The target was reactive intermediate/imine deaminase: MEAGNMVFVSGQLGLDPASGEFVPGGIKEQTRKALENLRAVLNAADCALTHVTACTVYLKDLNDFAAMNEVYAEFFNQNPPSRAAVEVARLPKDGIVEISCIAVKEG

The starting binder was a nanobody: EVQLVESGGGLVQPGGSLTLSCAASGFTSTFLLMAWYRQAPGKKRELVAYITSGGKTGYMKSVKGRFTISRDNAKNSVYLQMNSLRAEDTAVYYCAAWDAYVRRFYWGQGTLVTVSS

This is the structural model for those sequences.
Amino acid sequence: MEAGNMVFVSGQLGLDPASGEFVPGGIKEQTRKALENLRAVLNAADCALTHVTACTVYLKDLNDFAAMNEVYAEFFNQNPPSRAAVEVARLPKDGIVEISCIAVKEG
Amino acid sequence: EVQLVESGGGLVQPGGSLTLSCAASGFTSTFLLMAWYRQAPGKKRELVAYITSGGKTGYMKSVKGRFTISRDNAKNSVYLQMNSLRAEDTAVYYCAAWDAYVRRFYWGQGTLVTVSS
């Protein structure tokens, strides 16, 4: 979704895009895959992670925050976007993490 | 129900200044992103400036250096200080906000800014 120069990337799950299956592992592995998927969608919209100004992390369990954040910090390590973290009752496909973002294209 | 209400529009001469304000009601948490858009007659609505809850900002090229966006997270309010106004800035200005929790973008009804001699 775009609104002017603002690109809204829908939430990405820890799914392998070829198979549609969750990658093996827990919160760290699924966070990494979700962020890789997010980066791929951004690249298709002519954006990079550096264009991201805000992210939302949706967690099934907020006790997973620290483990999620270890991986998140690898992708957003310098001048990171503003972030919200939200505990949800249920994620699509019974996932444990979903990450969405807002990016701004140079106009 | 969330409502965004803009204020501060009016008639101003070229080179003048205005401050637009937008207050949210019916909402108790902090919007992840708030923005000002504008729409001139016969043109599409365009992003003017944005500000995130963490204080990151951005501006369209034609207003950078003249306009400053700011916000008060506790009040869920956003402001646009418009300096060195030009005739081309004439438009209806809309407040917008993104609620990450319900994944919904809210719009105000707009406030008219007219820059004319």

The site lay mostly across the target's β-strands, where a hydrophobic patch of Met6, Phe8, Ile102 and Val104 adjoined the more polar Thr53, Thr56, Tyr58 and Ser82. The nanobody's CDR1 rested on Ala54, Met6 and Ile102. Its CDR2 covered Thr53 and Ser82 and reached the loop from Asn79 to Pro81, while CDR3 spanned Phe8, Tyr58, Val86 and Glu98.

All structures and binding outcomes described here were predicted by a model, and none was measured. Residues are numbered sequentially along each chain, without an antibody numbering scheme.

## Trial 1: Three edits in CDR3

W98Y + A100F + F105K was favored by the calculation over the starting design. The binder's Ala100 had touched the target's Thr56, and the larger Phe100 also reached Ala84 and Val86, keeping the backbone hydrogen bond to Tyr58. Tyr98 took over the tryptophan's place against the target's Phe8 and Ile102, and Lys105 still lay against Phe8. The extra nonpolar contact may have helped, but no edit was isolated. All three were carried forward as the running best.

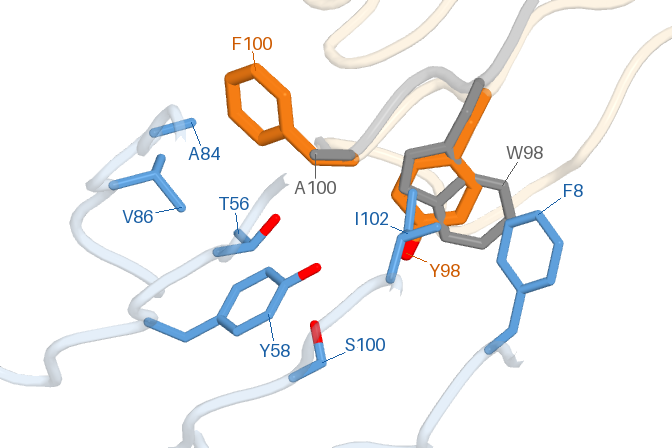
A100F and W98Y near the target's Phe8, Thr56, Ala84, Val86 and Ile102, with old side chains in gray, new ones in orange and target residues in blue. Throughout, dashed lines are the polar contacts of just the one model drawn; the text follows the consensus of the predictions, so the two can differ.

## Trial 2: Positions 32, 57 and 58

L32D + T57L + G58V made the nanobody far less likely to bind, by the model, which could no longer place it reliably. The binder's Leu32 had rested on the target's Ala54, whereas Thr57 and Gly58 only grazed the target's N-terminus. A carboxylate beside alanine's methyl group is a plausible problem, though crowding in CDR2 is another.

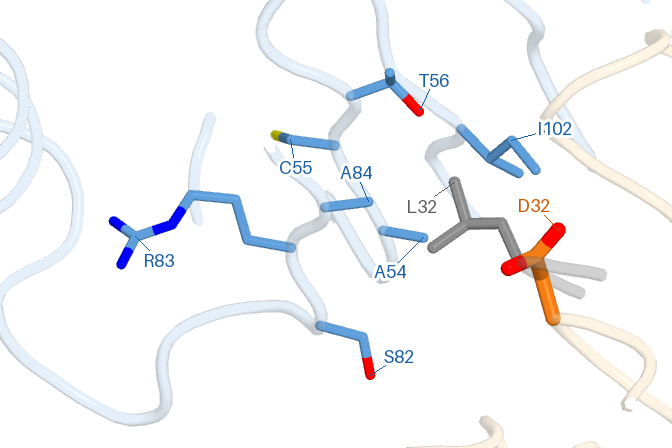
L32D among the target's Ala54, Thr56, Ser82 and Ala84.

## Trial 3: Glycine in CDR1

S29G was predicted to be tolerated, with essentially no change. Neither residue made lasting contact with the target, which probably explains the indifference. Elsewhere, the binder's Gly54 gained a backbone hydrogen bond to the target's Ser82, but the edit was not kept.

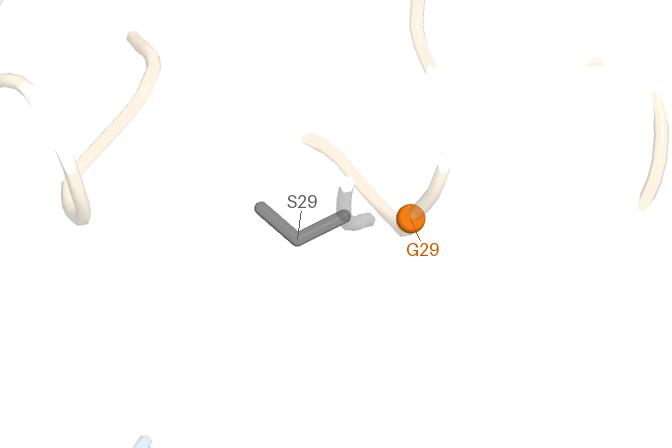
S29G, with no target residue close enough to be drawn.

## Trial 4: Positions 32, 33 and 105

The calculation strongly disfavored L32V + L33F + K105N, and no dependable complex emerged. In the running best, Leu32 met the target's Ala54, Leu33 fitted against Met6 and Ile102, and Lys105 lay on Phe8. Both CDR1 replacements were hydrophobic, so shape may matter there, although the shorter Asn105 could also have been responsible.

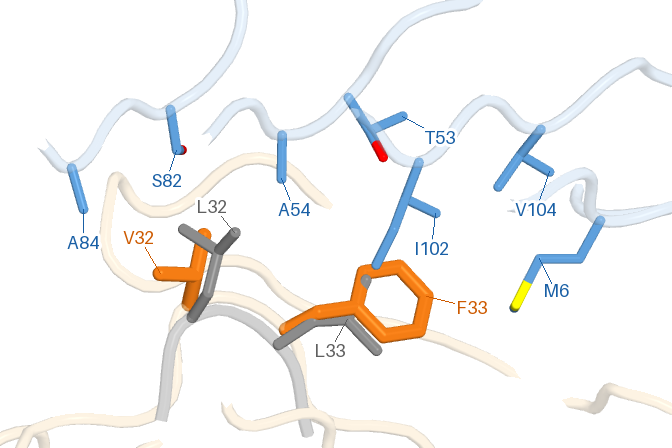
L33F and L32V beside the target's Met6, Ala54 and Ile102.

## Trial 5: Aspartate at 55

G55D was computed to be highly unfavorable. The binder's Gly55 had only brushed the target's Ser82, so lost contacts do not explain why the variant had no convincing placement. Glycine can adopt backbone angles that strain other residues, and the CDR2 turn may have depended on that freedom.

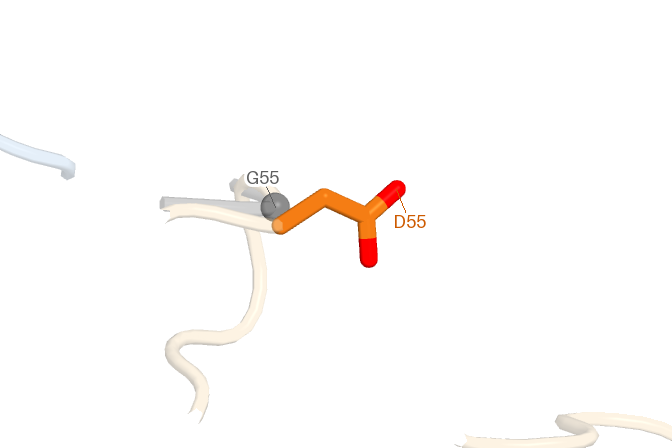
G55D, with no target residue near enough to appear.

## Trial 6: Positions 32, 54 and 56

L32S + G54D + K56R was predicted to be severely damaging, leaving the binding mode unresolved. The binder's Lys56 had hydrogen-bonded to the target's Asn79 and the backbone of Pro80 while leaning on Pro81. Arginine preserves the charge but presents it in a different shape. The edits also removed the leucine covering the target's Ala54 and put an acid near Ser82, so the cause remained open.

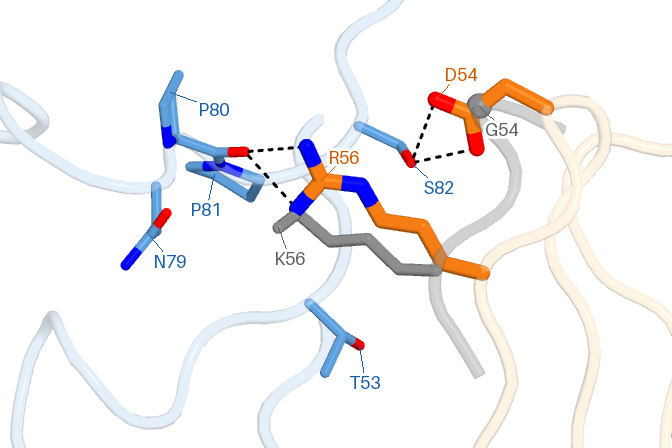
K56R and G54D near the target's Asn79, Pro80, Pro81 and Ser82.

## Trial 7: Positions 52, 59 and 100

With T52N + Y59I + F100T, the nanobody was less likely to bind, by the model. Asn52 hydrogen-bonded to the target's Thr53 instead of Ser82, and Ile59 lacked the tyrosine's backbone bond to Ala3. Thr100 exchanged the phenylalanine's packing for a hydrogen bond to the target's Thr56.

The whole binder also shifted. CDR1 picked up contacts, but Lys56 lost its hold on the target's Asn79 to Pro81 loop, which may have outweighed those gains.

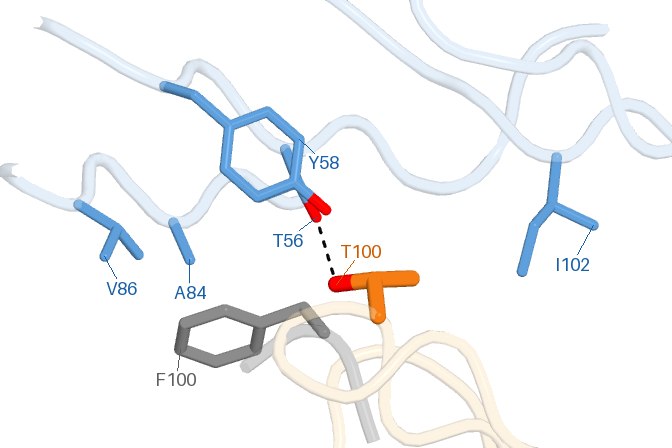
F100T beside the target's Thr56, Tyr58, Ala84 and Val86.

## Trial 8: Leucine at 98

Y98L was heavily disfavored by the calculation, and the nanobody found no clear position on the target. Its Tyr98 had sat against the target's Phe8 and Ile102. Leucine is hydrophobic but shorter and has no ring, suggesting that this patch needed the reach or flat face of an aromatic side chain.

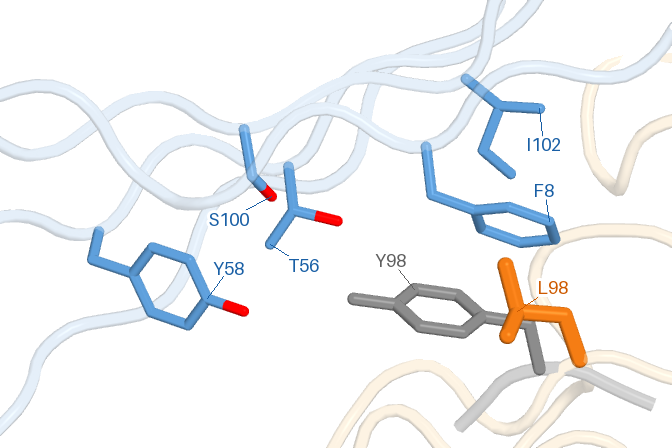
Y98L next to the target's Phe8 and Ile102.

## Trial 9: Glutamate at 56

The charge reversal K56E was predicted to be very damaging, and it gave no trustworthy complex. The binder's lysine had bonded to the target's Asn79 and Pro80 backbone. A proline backbone can only accept a hydrogen bond, and glutamate normally has none to donate from its side chain, a likely reason for the loss.

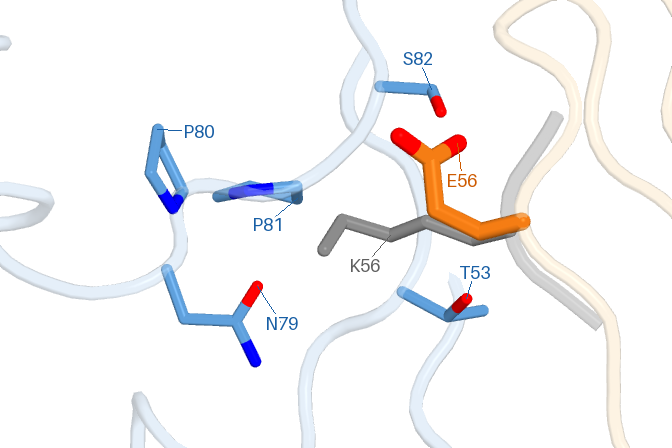
K56E, with the variant laid onto the earlier design's pose, near the target's Asn79, Pro80 and Pro81.

## Trial 10: Aspartate at 100

F100D was computed to be favorable and became the running best. The binder's Asp100 gave up the ring's contacts with the target's Ala84 and Val86, but stayed against Thr56, added a hydrogen bond to it, and kept the backbone bond to Tyr58. Elsewhere, the binder's Tyr50 gained a hydrogen bond to Thr53, while its Thr52 lost packing against Ser82.

A compact partner for the target's Thr56 apparently served better than a broad hydrophobic one. That also cautions against crediting phenylalanine for the gain in trial 1.

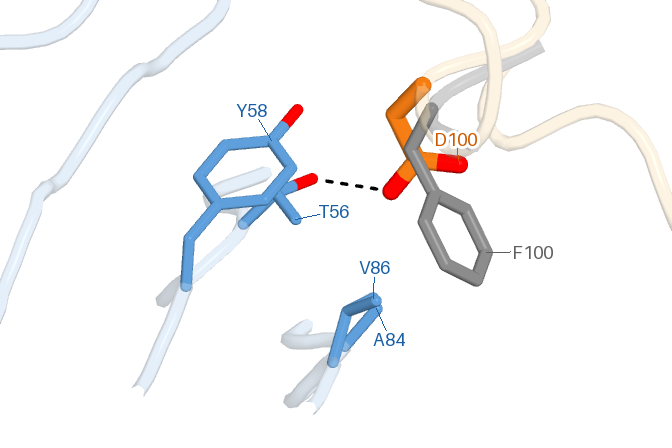
F100D among the target's Thr56, Tyr58, Ala84 and Val86.

## Trial 11: Positions 52 and 98

T52H + Y98F left the design much less likely to bind, by the model, with no well-defined orientation. The binder's Thr52 had touched the target's Thr53 and hydrogen-bonded to Ser82, in a space where histidine may be too bulky. Phe98 removed only a hydroxyl from the ring that had faced Phe8, but its share of the damage could not be separated.

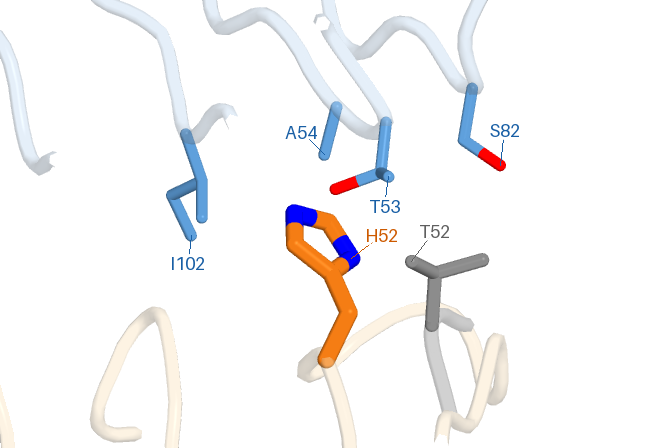
T52H near the target's Thr53, Ala54 and Ser82.

## Trial 12: Serine at 102

The calculation disfavored V102S. Neither valine nor serine at this binder position touched the target consistently, so the contacts offer no explanation. The branched valine may have helped hold CDR3 in shape.

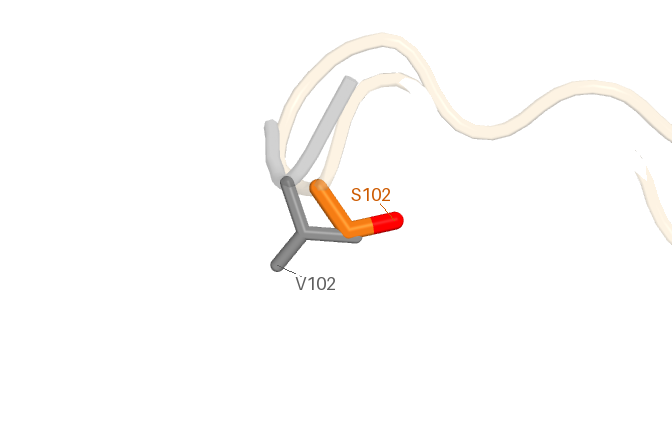
V102S, with no target residue within drawing range.

## Trial 13: Positions 98, 100 and 103

Y98F + D100Y + R103N was computed to be strongly unfavorable. The binder moved, and Phe98 met the target's Met6 and Phe8 instead of Phe8 and Ile102. Tyr100 still touched Thr56 but now bonded to it through the backbone. The binder's Arg103 had lain against the target's Tyr58 and formed a salt bridge with Glu98, whereas the short, neutral Asn103 did neither. Losing that anchor probably contributed.

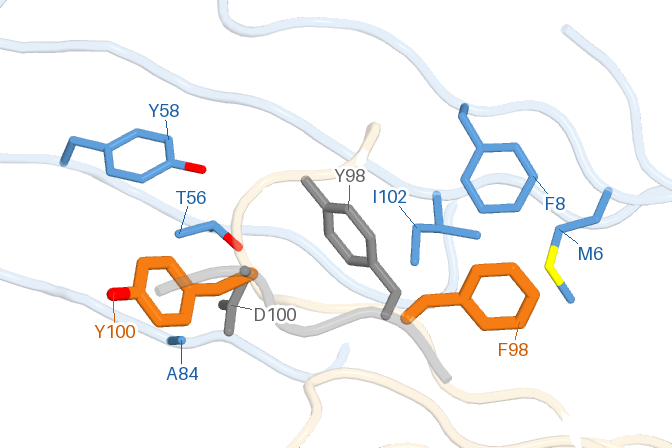
D100Y and Y98F near the target's Met6, Phe8, Thr56, Tyr58 and Ile102.

## Trial 14: Positions 54 and 103

G54Q + R103V was predicted to be highly damaging, and the model settled on no reliable arrangement. Valine cannot reproduce the arginine's salt bridge to the target's Glu98, while glutamine added bulk where the binder's Gly54 had skimmed Ser82. Either change could account for the result.

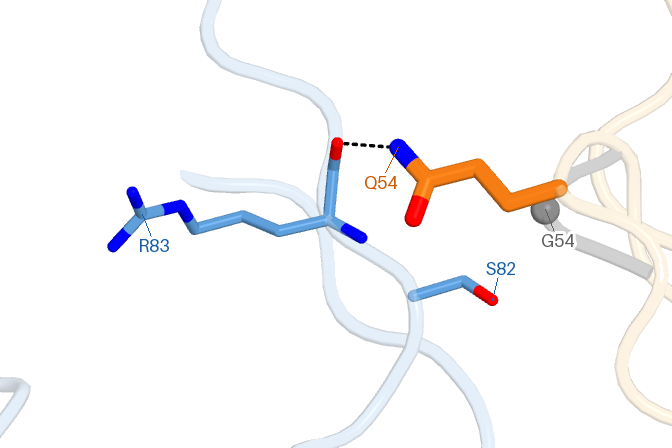
G54Q beside the target's Ser82 and Arg83.

## Trial 15: Positions 56 and 103

K56W + R103M was sharply disfavored by the calculation, with no credible docking. Both edits replaced a positive binder side chain with a largely hydrophobic one. This presumably sacrificed the hydrogen bonds to the target's Asn79 and Pro80 together with the salt bridge to its Glu98.

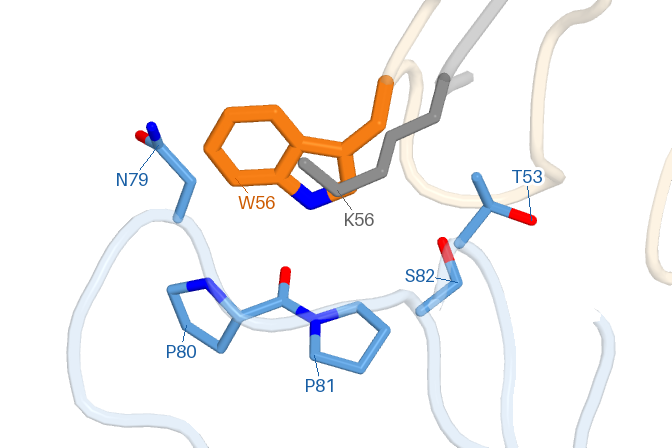
K56W near the target's Asn79, Pro80 and Pro81.

## Trial 16: Positions 98, 100 and 105

By the model, Y98E + D100A + K105F made binding far less likely, and the binder's placement became uncertain. Ala100 and Phe105 had both been accommodated in the starting design, so suspicion falls mainly on Y98E. It substituted a charge for the ring that had covered the target's hydrophobic Phe8 and Ile102.

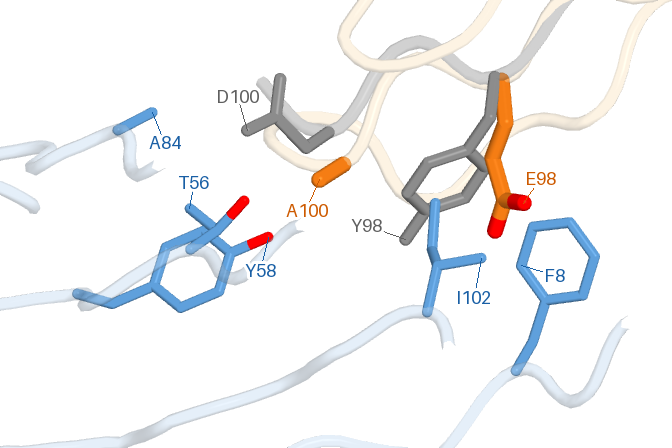
Y98E and D100A, with the variant laid onto the earlier design's pose, near the target's Phe8, Thr56, Tyr58 and Ile102.

## Trial 17: Positions 30 and 100

T30I + D100P was predicted to be advantageous, and both edits were kept. Pro100 lost the aspartate's hydrogen bond to the target's Thr56 but retained the packing there and the backbone bond to Tyr58. The binder's Tyr37 and Thr52 regained packing against Ala3 and Ser82, respectively. Proline may have stiffened CDR3 in a useful shape. Position 30 had no stable target contact before or after, though an indirect contribution remains possible.

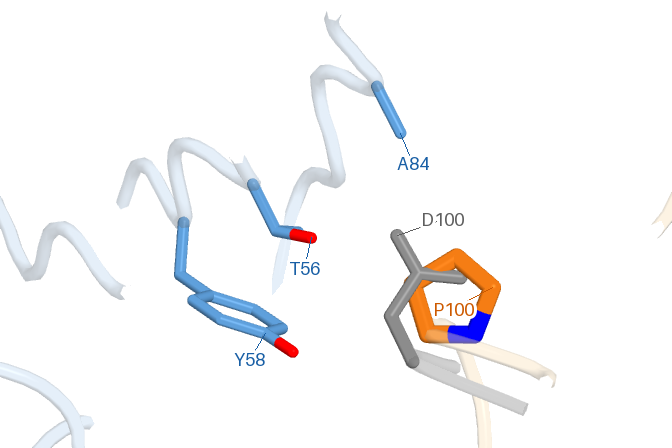
D100P beside the target's Thr56, Tyr58 and Ala84.

## The resulting design

The overall best came from trial 17 and differed from the start by T30I + W98Y + A100P + F105K. It was far more likely to bind than the starting nanobody, by the model, although its interface was predicted with only moderate confidence.

Its sequence was: EVQLVESGGGLVQPGGSLTLSCAASGFTSIFLLMAWYRQAPGKKRELVAYITSGGKTGYMKSVKGRFTISRDNAKNSVYLQMNSLRAEDTAVYYCAAYDPYVRRKYWGQGTLVTVSS

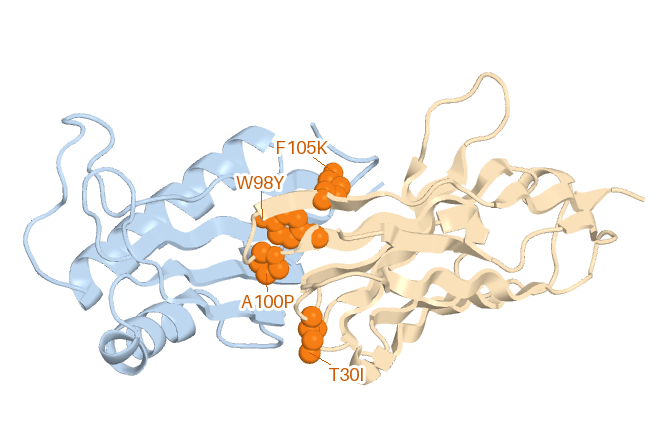
The whole final complex, with the target in pale blue, the binder in pale orange and side chains that differ from the start as orange spheres.

## What this target wants

The predictions favored hydrophobic cover for the target's strands. That meant an aromatic residue at binder position 98 against Phe8 and Ile102, with tyrosine the best-supported choice. The best design also kept Leu32 on the target's Ala54, Leu33 on Met6 and Ile102, and Tyr50 on Met6, Thr53 and Val104, although none of these was tested alone.

Around that cover, the predictions favored specific polar partners: the binder's Lys56 for the target's Asn79 and Pro80, Thr52 for Ser82, and Arg103 for Tyr58 and Glu98. The evidence was clearest for Lys56, since the others changed only in combinations. At binder position 100, a compact aspartate or proline did well, touching Thr56 while the backbone bonded to Tyr58.

The calculations argued against leucine or an acid at binder position 98, an acid at 56, and probably any loss of the positive charge at 103. They also favored leaving the binder's Gly54, Gly55 and Val102 alone, as residues with little direct contact may still shape the loops that carry the interface.